The target is a Klebsiella pneumoniae protein annotated as "dehydrogenases with different specificities", related to short-chain alcohol dehydrogenases.

Target sequence: MTGVDILVNNAGIYGPQDFYATDDATWDNYWQTNVMSGVRLSRGLLPAMVSKGWGRVVFISSESARNIPADMIHYGVTKTAQLSLARGLAKYVAGSGVTVNSVLPGPTISDALPKC

Starting binder sequence: ERTFRDGDVKVEVDDDGTVEIEIKLGGITIIIIVNFNDPVELQEFEIDNDDDDDDDDRVVVRVRREKDEIFVTVTVYDGDDAKTYVFRLARLR

Co-folded model of the target and the binder:
């Protein structure tokens, strides 16, 4: 479990739901799945990357982080949070040779997401 | 924040040197956010679109940071053809 050079944070759930029908448990589930998965993997794997002086971390967010659909607000919030997480981690590891960036695919590329 | 556009490619640069690249390929939109990761000079991303049969459609994005400038290069491959967009941006920090 040491020796990981590239981490792609791509775990997530999505789905439309009316804002007034989205209960706290659903919000918590989206947060745990979409945001905390990346936090946990990054916390576990970044130290070794930093120690080696090389690593690439990529968060797979969504175009919905920029153009949030009104029927997917809970999802869009988590995808925007991923961008902040990536940016904060990039600052945290700056100078180490590890980079942390985000890719925001659109709806029509869900079948052809980046392979890099 | 500064914004630059050449056709299907838009580049925005934040005050901290973070670069956001939006690429429109027909009905497909891809955004890549390249955070400021000093001192890593060159960052490169390859995005492969496997919607067609020959796998030649891809996008390569390069962000190279120098002392006074940021160079953003986007190359869009469509079969045997390639189109390259080049942005030369003043570095704020």
């Amino acid at each position: 479990m040491t020796g990981v050079d590239i981490l792609v944070n791509n775990a997530g759930i999505y789905g439309p739901q009316d804002f007034y029908a989205t209960d706290d448990a659903t919000w918590d589930n989206y947060w745990q799945t979409n945001v905390m998965s990346g936090v946990r993997l990054s916390r576990g794997l970044l130290p070794a990357m930093v120690s080696k002086g090389w690593g690439r971390v990529v968060f797979i967010s969504s175009e919905s982080a920029r153009n949030i659909p009104a029927d997917m607000i809970h999802y869009g919030v988590t995808k925007t949070a991923q961008l902040s997480l990536a940016r904060g981690l990039a600052k945290y590891v700056a100078g180490s040779g590890v980079t942390v960036n985000s890719v925001l695919p659109g709806p029509t590329i869900s079948d052809a997401l980046p392979k890099c | 924040e500064r914004t630059f556009r050449d056709g299907d490619v838009k580049v925005e640069v934040d005050d901290d040197g973070t670069v956001e690249i939006e690429i429109k390929l027909g009905g497909i939109t891809i955004i890549i956010i390249v955070n400021f990761n000093d001192p890593v000079e060159l960052q490169e991303f390859e995005i492969d679109n496997d919607d067609d049969d020959d796998d030649d459609d891809r996008v390569v994005v390069r962000v190279r940071r120098e002392k006074d400038e940021i160079f953003v290069t986007v190359t869009v491959y469509d079969g045997d053809d390639a189109k390259t967009y080049v942005f030369r941006l003043a570095r704020l920090r």

All structures and binding outcomes described here were predicted by computation, and none was measured in an assay.

Round 1 tested T18->E + I33->A + F36->R + N37->K. In the binder, T18 had rested against target R87, I33 against L83 and L104, and F36 had grazed A90, while N37 had hydrogen-bonded to target V100 and N101. Predicted affinity fell sharply. The model could not place the variant reliably, so any explanation is tentative, but alanine would leave much of the hydrophobic space at position 33 empty.

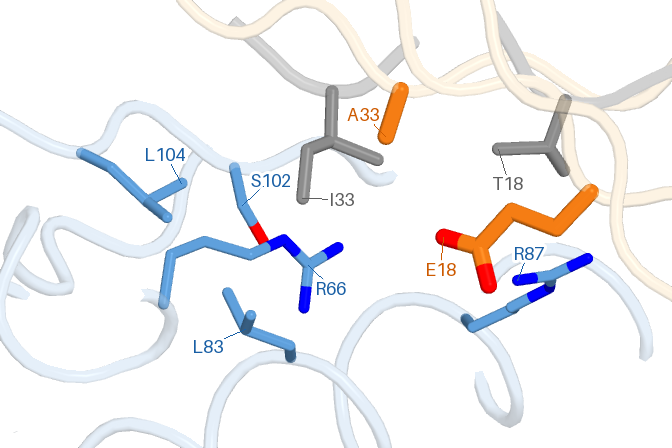
I33->A and T18->E, laid onto the parent's pose near target L83, R87 and L104, with old side chains gray, new ones orange and target residues blue. These views use one predicted model apiece and draw its polar contacts as dashes; some don't hold up in repeat predictions, and the text doesn't count them.

Round 2 tried I30->V + T84->V. Binder I30 had touched target I109, whereas T84 had no lasting contact. The modelled interaction was essentially unchanged, and the parent sequence stayed. V30 still reached I109, suggesting that isoleucine's extra carbon was dispensable. Elsewhere, binder I47 met I109 and D48 formed a backbone hydrogen bond with target S110.

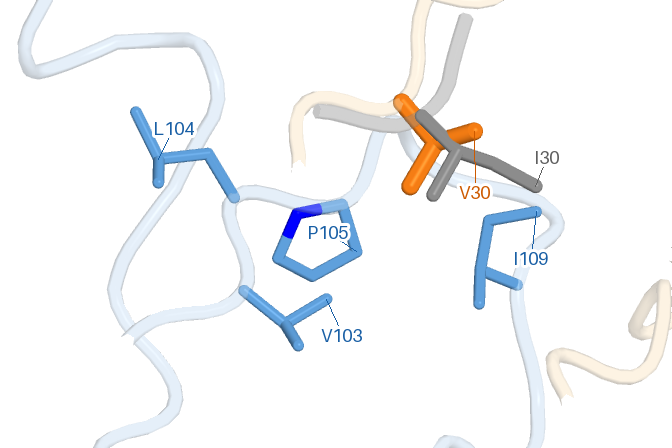
I30->V with target V103, L104, P105 and I109.

Round 3 combined T29->S + I30->V + P39->E + D81->R. Binder T29 had leaned on target E63 and paired with the G106 backbone. I30 had touched target I109, P39 had touched G95, and D81 had no steady partner. This variant was more likely to bind, by the model, and became the parent sequence, carrying all four mutations forward.

The S29 side chain and V30 backbone now hydrogen-bonded to target E63, while E39 stayed against G95 and R81 made no lasting contact. The I47 and D48 contacts from round 2 reappeared. Serine may present its hydroxyl to the carboxylate more easily than threonine, although its contribution was not isolated.

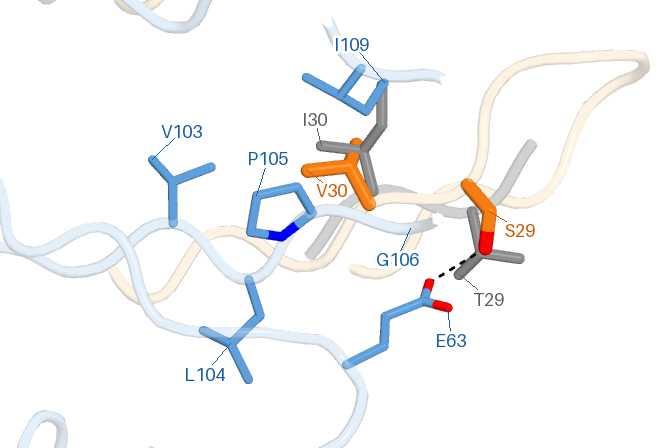
T29->S and I30->V with target E63, G106 and I109.

Round 4 introduced I32->L + E44->L. Binder I32 had sat against target V103, and E44 had met K115 through both side-chain contact and backbone hydrogen bonding. The pair was computed to be strongly unfavorable. L32 only brushed target S102, and L44 had no stable partner. Lost strand pairing at K115 may have contributed, as may leucine's weaker preference for strands compared with isoleucine.

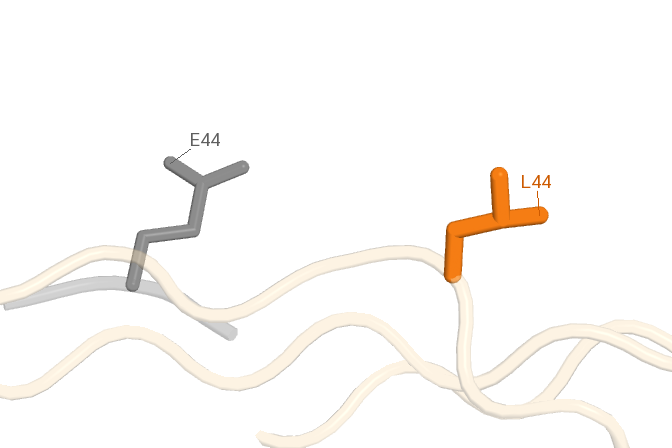
E44->L, with the old binder laid onto the new pose and no target residue near enough to draw.

In round 5 the mutations were D16->N + N49->I. Binder D16 had formed a salt bridge with target R87, and N49 had lain along T108 and I109, its backbone bonded to S110. The modelled interaction got weaker. N16 still touched R87 but had no charge to pair with it, and I49 scarcely reached its former neighbors. Either loss could account for the decline.

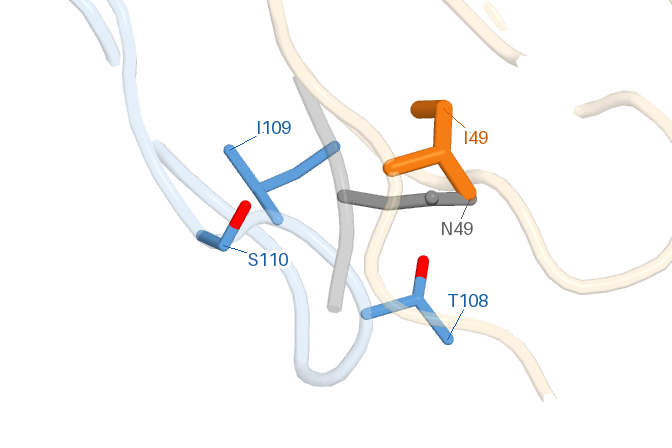
N49->I with target T108, I109 and S110.

Round 6 brought together E20->K + V40->N + L42->N + I47->V. Binder E20 had made a salt bridge with target R66. V40 had covered target G97 and T99, L42 had touched C116, and I47 had touched I109 and A112. The variant was much less likely to bind, by the model.

V47 kept its partners, but K20 put a positive charge beside target R66, and both asparagines gave up the old packing. The salt bridge from binder D14 to target R87 also disappeared. Charge repulsion and the loss of nonpolar contact probably compounded each other.

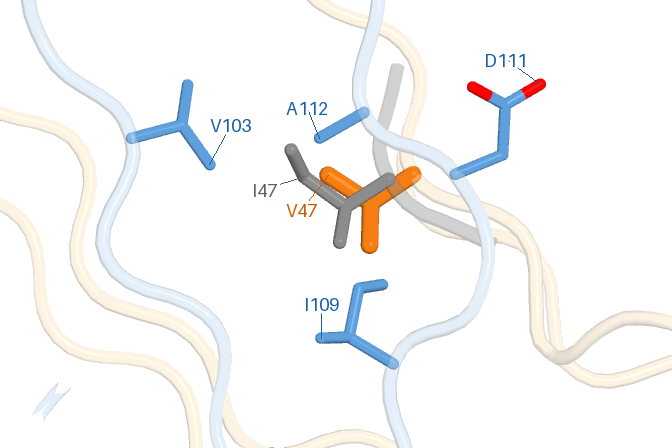
I47->V with target V103, I109, D111 and A112.

Round 7 paired V34->H + E44->F. Binder V34 had only just reached target N101, while E44 had run alongside K115. Predicted affinity dropped steeply. Yet H34 now contacted N101, and F44 kept the K115 backbone pairing and also reached target C116. These local gains do not explain the result, though the rings may have displaced neighbors, since binder V40 and L42 lost their contacts.

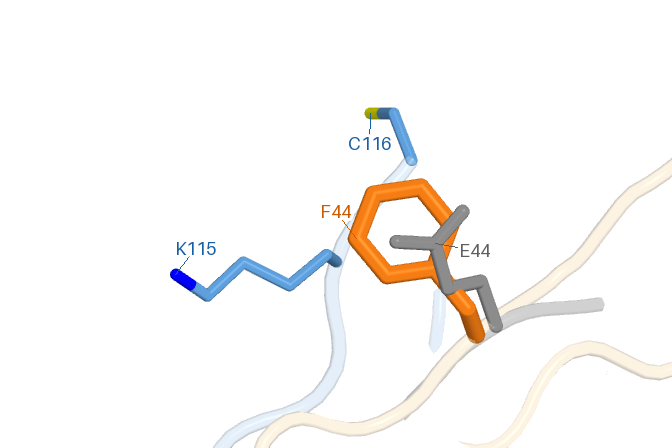
E44->F with target K115 and C116.

Round 8 examined F45->N + I47->L. The binder's F45 ring had lain against target N101 and P114, and I47 against I109 and A112. The modelled interaction became far weaker. The binder shifted, leaving N45 without a steady partner and L47 just brushing target V103, and even binder V30 and I31 lost contacts. The original side chains may together have held this strand in place.

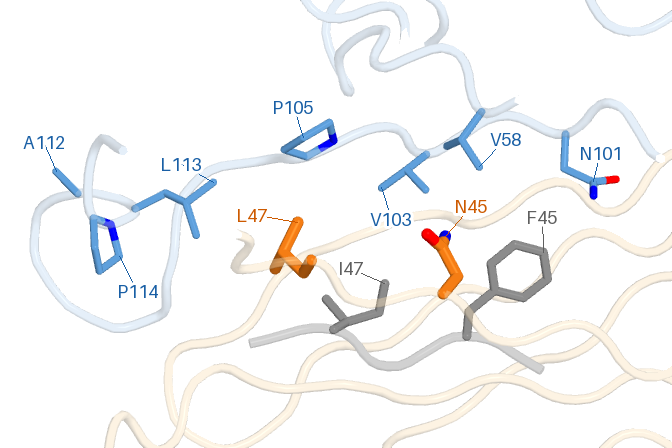
F45->N and I47->L with target N101, V103, A112 and P114.

Round 9 made T18->S + I32->K + I33->A + E46->D. Binder T18 had touched target R87, I32 had touched V103, and I33 had touched L83 and L104. E46 had paired with the target L113 backbone and formed a salt bridge with K115. The set was computed to be highly unfavorable, and no dependable binding geometry emerged. A charge at position 32 and a stub at 33 plausibly spoiled a hydrophobic stretch of the strand.

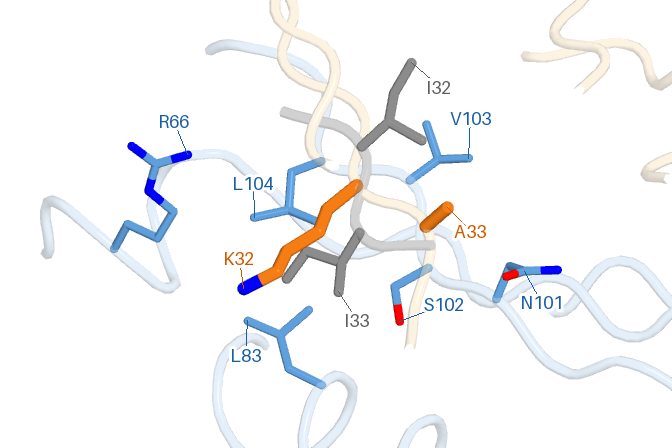
I33->A and I32->K with target L83, S102, V103 and L104.

Round 10 turned to I31->T + N37->Y. Binder I31 had nestled against target R66 and L104, and N37 had touched T99 and hydrogen-bonded to the V98 backbone. Predicted affinity fell. T31 kept its backbone pairing with L104 but lost the side-chain packing, while Y37 lay against target R87, A90 and K91, and the salt bridge from binder D14 was lost. Backbone pairing and new aromatic contacts apparently could not make up for these losses.

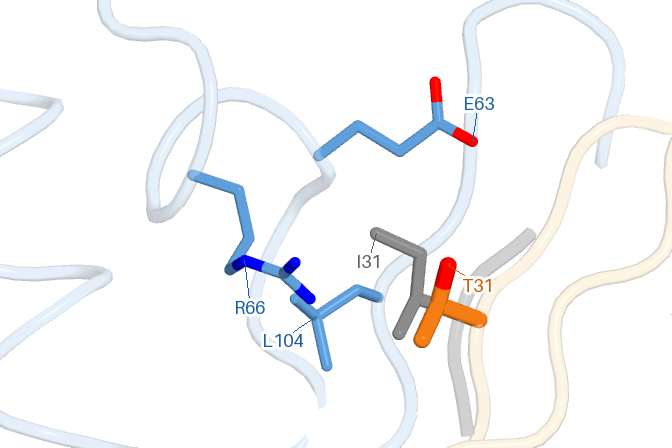
I31->T with target E63, R66 and L104.

Round 11 tested I32->V + V34->I + Q43->E + D50->K. Binder I32 had contacted target V103, and V34 had grazed N101. Q43 had hydrogen-bonded to target T99 and N101, while D50 had paired with the T108 backbone and touched S110. Predicted affinity held about level, so the parent sequence was retained.

V32 only skimmed target S102, but I34 settled against N101, E43 added a salt bridge to R56, and K50 preserved the old contacts. Binder D16 also reached target K91, and F45 reached V58 and V103, while L42 left C116. Gains and costs may have cancelled.

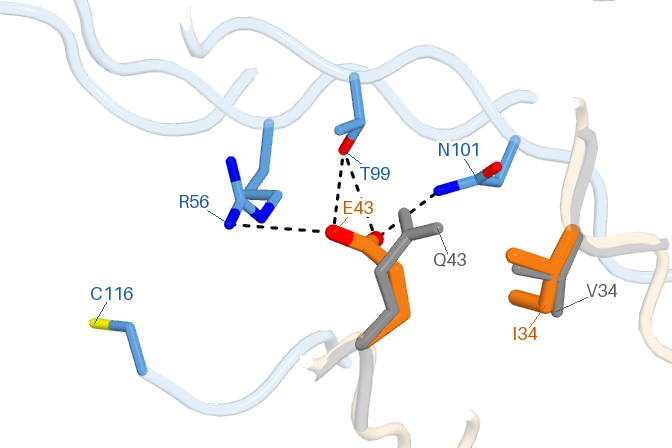
Q43->E and V34->I with target R56, T99, N101 and C116.

Round 12 involved I31->A + I32->V + I33->M + E39->R. The binder's three isoleucines had between them contacted target R66, L83, V103 and L104, and E39 had touched G95. Binding became much less likely, by the model, which found no trustworthy pose. Since V32 had been tolerated in round 11, the small A31 and flexible M33 were likelier culprits, although R39 could not be excluded.

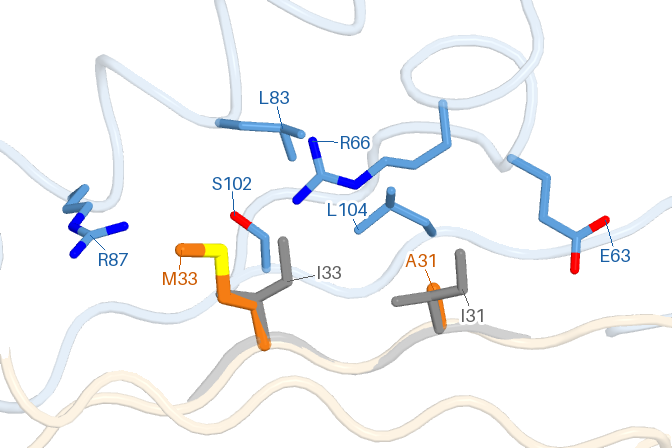
I33->M and I31->A, laid onto the parent's pose near target R66, L83 and L104.

Round 13 applied I33->V + E39->S + F45->S + N49->D. Binder I33 had touched target L83 and L104, E39 had touched G95, F45 had touched N101 and P114, and N49 had touched T108 and I109. The modelled interaction weakened greatly. The binder moved, and of the mutated residues only V33 held a contact, through its backbone to target S102. Even valine may be too short here, though the other losses confounded that reading.

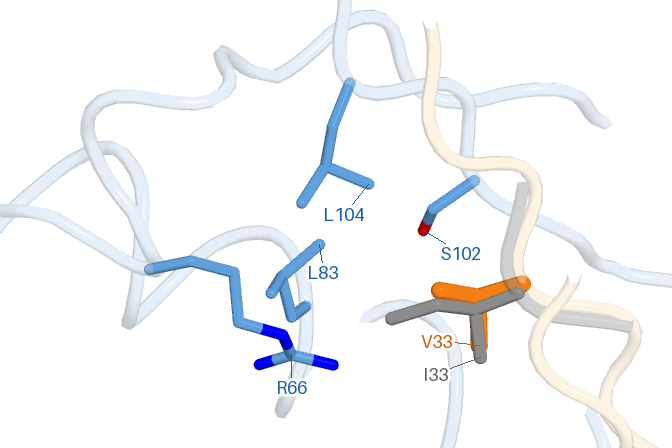
I33->V with target R66, L83, S102 and L104.

Round 14 comprised N37->K + E46->V + D48->H + D50->K. Binder N37 had bonded to the target V98 backbone, and E46 had formed a salt bridge with K115. D48 had sat near the like-charged target D111, and D50 beside T108 and S110. The combination was computed to be unfavorable.

H48 replaced the repulsion with a hydrogen bond, and K50 spread along target P107 to S110. However, V46 lost the salt bridge, and K37 lost contact along with its loop neighbors E39 and V40. Those losses seem to have outweighed the gains.

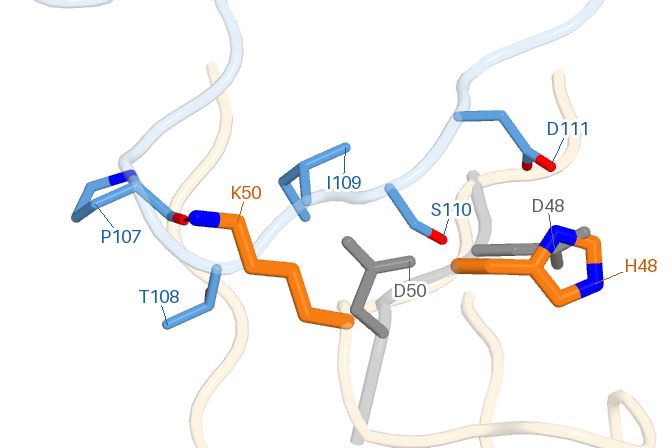
D48->H and D50->K with target P107, T108, I109, S110 and D111.

Round 15 tried Q43->I + E44->D. Binder Q43 had hydrogen-bonded to target T99 and N101, and E44 had lain against K115. Predicted affinity declined. I43 touched N101 but had no polar group to offer, and the shorter D44 kept only the backbone pairing. Binder V40 also left target G97 and T99. Both reach and hydrogen bonding may matter along this stretch.

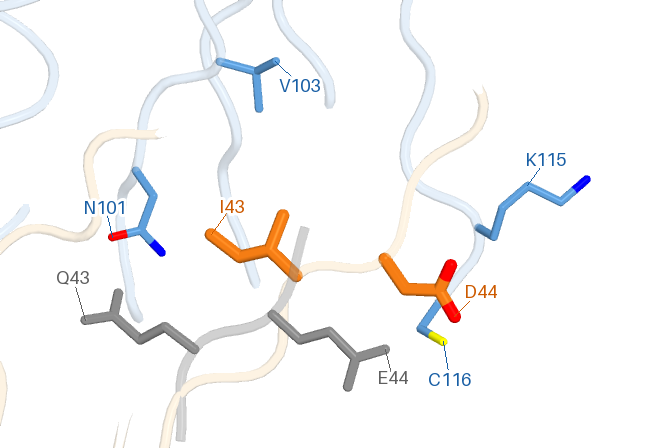
E44->D and Q43->I with target N101, V103, K115 and C116, the old binder laid onto the new pose.

Round 16 joined D16->E + I32->N + N37->T + I47->M. Binder D16 had paired with target R87, I32 had met V103, N37 had met V98 and T99, and I47 had met I109 and A112. The variant was far less likely to bind, by the model, and its position was uncertain. Asparagine, polar and poorly suited to strands, may have unsettled position 32, but no single cause could be established.

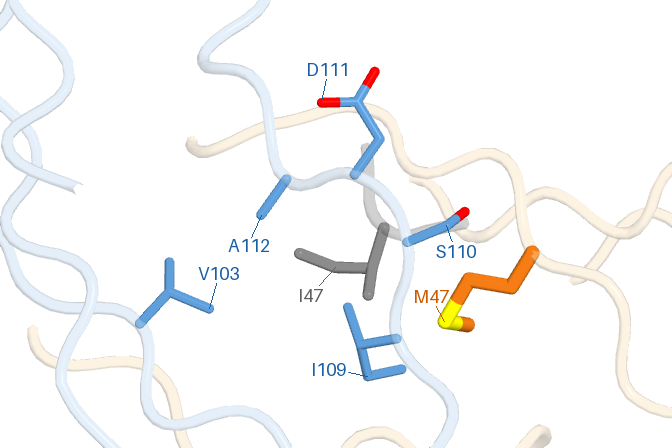
I47->M, laid onto the parent's pose near target V103, I109 and A112.

Round 17 tested D14->S + I31->L + I32->Q + F45->Y. Binder D14 had formed a salt bridge with target R87. I31 had contacted target R66 and L104, I32 had contacted V103, and F45 had contacted N101 and P114. Predicted affinity fell a long way, with no credible pose to inspect. Removing an acidic partner for R87 while reshaping several hydrophobic side chains may have cost too much at once.

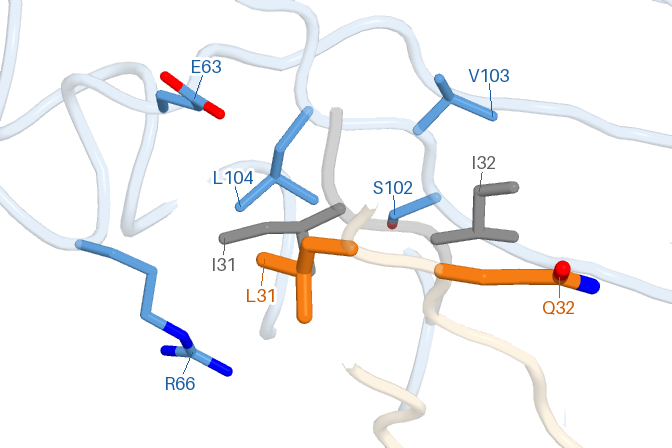
I31->L and I32->Q, laid onto the parent's pose near target R66, V103 and L104.

Round 18 introduced I33->N + N37->T + Q43->M + F45->V. Binder I33 had sat against target L83 and L104, N37 and Q43 had supplied hydrogen bonds around target V98 to N101, and F45 had covered N101 and P114. The modelled interaction got much weaker, and the binder could not be positioned with confidence. A polar amide among leucines, methionine's poor hydrogen bonding and the missing ring could all have contributed.

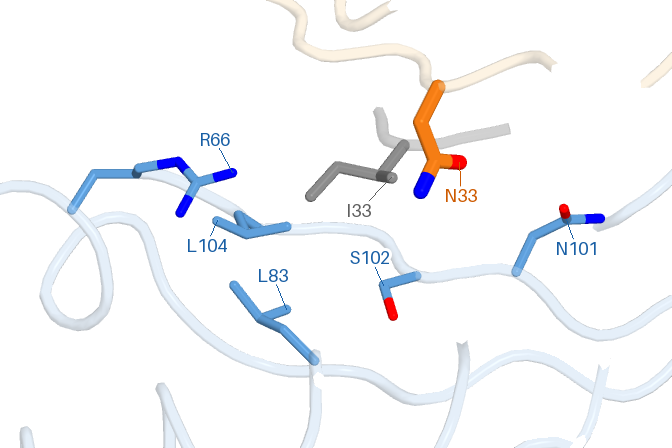
I33->N, laid onto the parent's pose near target L83, S102 and L104.

Round 19 made just I32->V + V34->I. Binder I32 had rested on target V103, while V34 had made only glancing contact with N101. Predicted affinity rose, and the variant became the parent sequence.

V32 only skimmed target S102, but I34 pressed against N101. As in round 11, binder F45 gained target V58 and V103, and D16 gained a salt bridge to K91. Trimming position 32 may have made room for the F45 ring, though the two mutations were not separated. The comparison also suggests that Q43->E and D50->K together had offset this benefit in round 11.

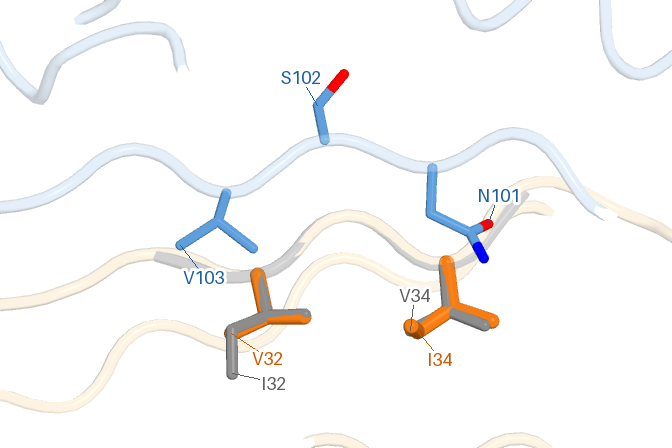
I32->V and V34->I with target N101, S102 and V103.

The best design overall came from round 19. It carried T29->S + I30->V + I32->V + V34->I + P39->E + D81->R, had a confidently modelled interface and was predicted to bind better than the starting design.

Final binder sequence: ERTFRDGDVKVEVDDDGTVEIEIKLGGISVIVIINFNDEVELQEFEIDNDDDDDDDDRVVVRVRREKDEIFVTVTVYDGDRAKTYVFRLARLR

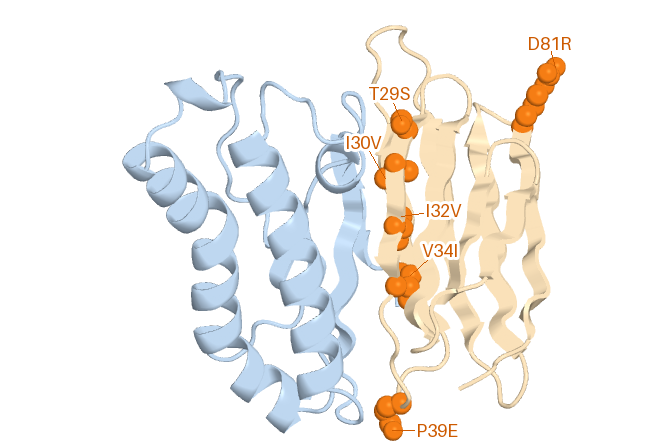
The final complex, with the target pale blue, the binder pale orange and side chains that differ from the start as orange spheres.

For this target, the predictions favor a binder that pairs backbones along two strands: binder 29 to 33 with target S102 to G106, and binder 44 to 50 with target T108 to K115. They favor isoleucine at binder 31 and 33 against target R66, L83 and L104, phenylalanine at 45 against V58, V103 and P114, and branched hydrophobic residues at 30 and 47 near I109. Valine at 32 with isoleucine at 34 was the preferred pairing.

Around this core, the predictions favor acidic residues at binder 14, 16 and 20 facing target R87, K91 and R66, and glutamate at 44 and 46 beside K115. They also favor hydrogen-bonding side chains: serine at 29 for target E63, N35, N37 and Q43 for target V98 to N101, and N49 for T108.

The predictions argue against replacing binder I31, I33 or F45, putting polar residues at 32, placing a positive charge opposite target R66, or loosening the binder loop from 37 to 40. Because mutations always came in groups, these preferences are inferences, and added contacts alone did not guarantee higher predicted affinity.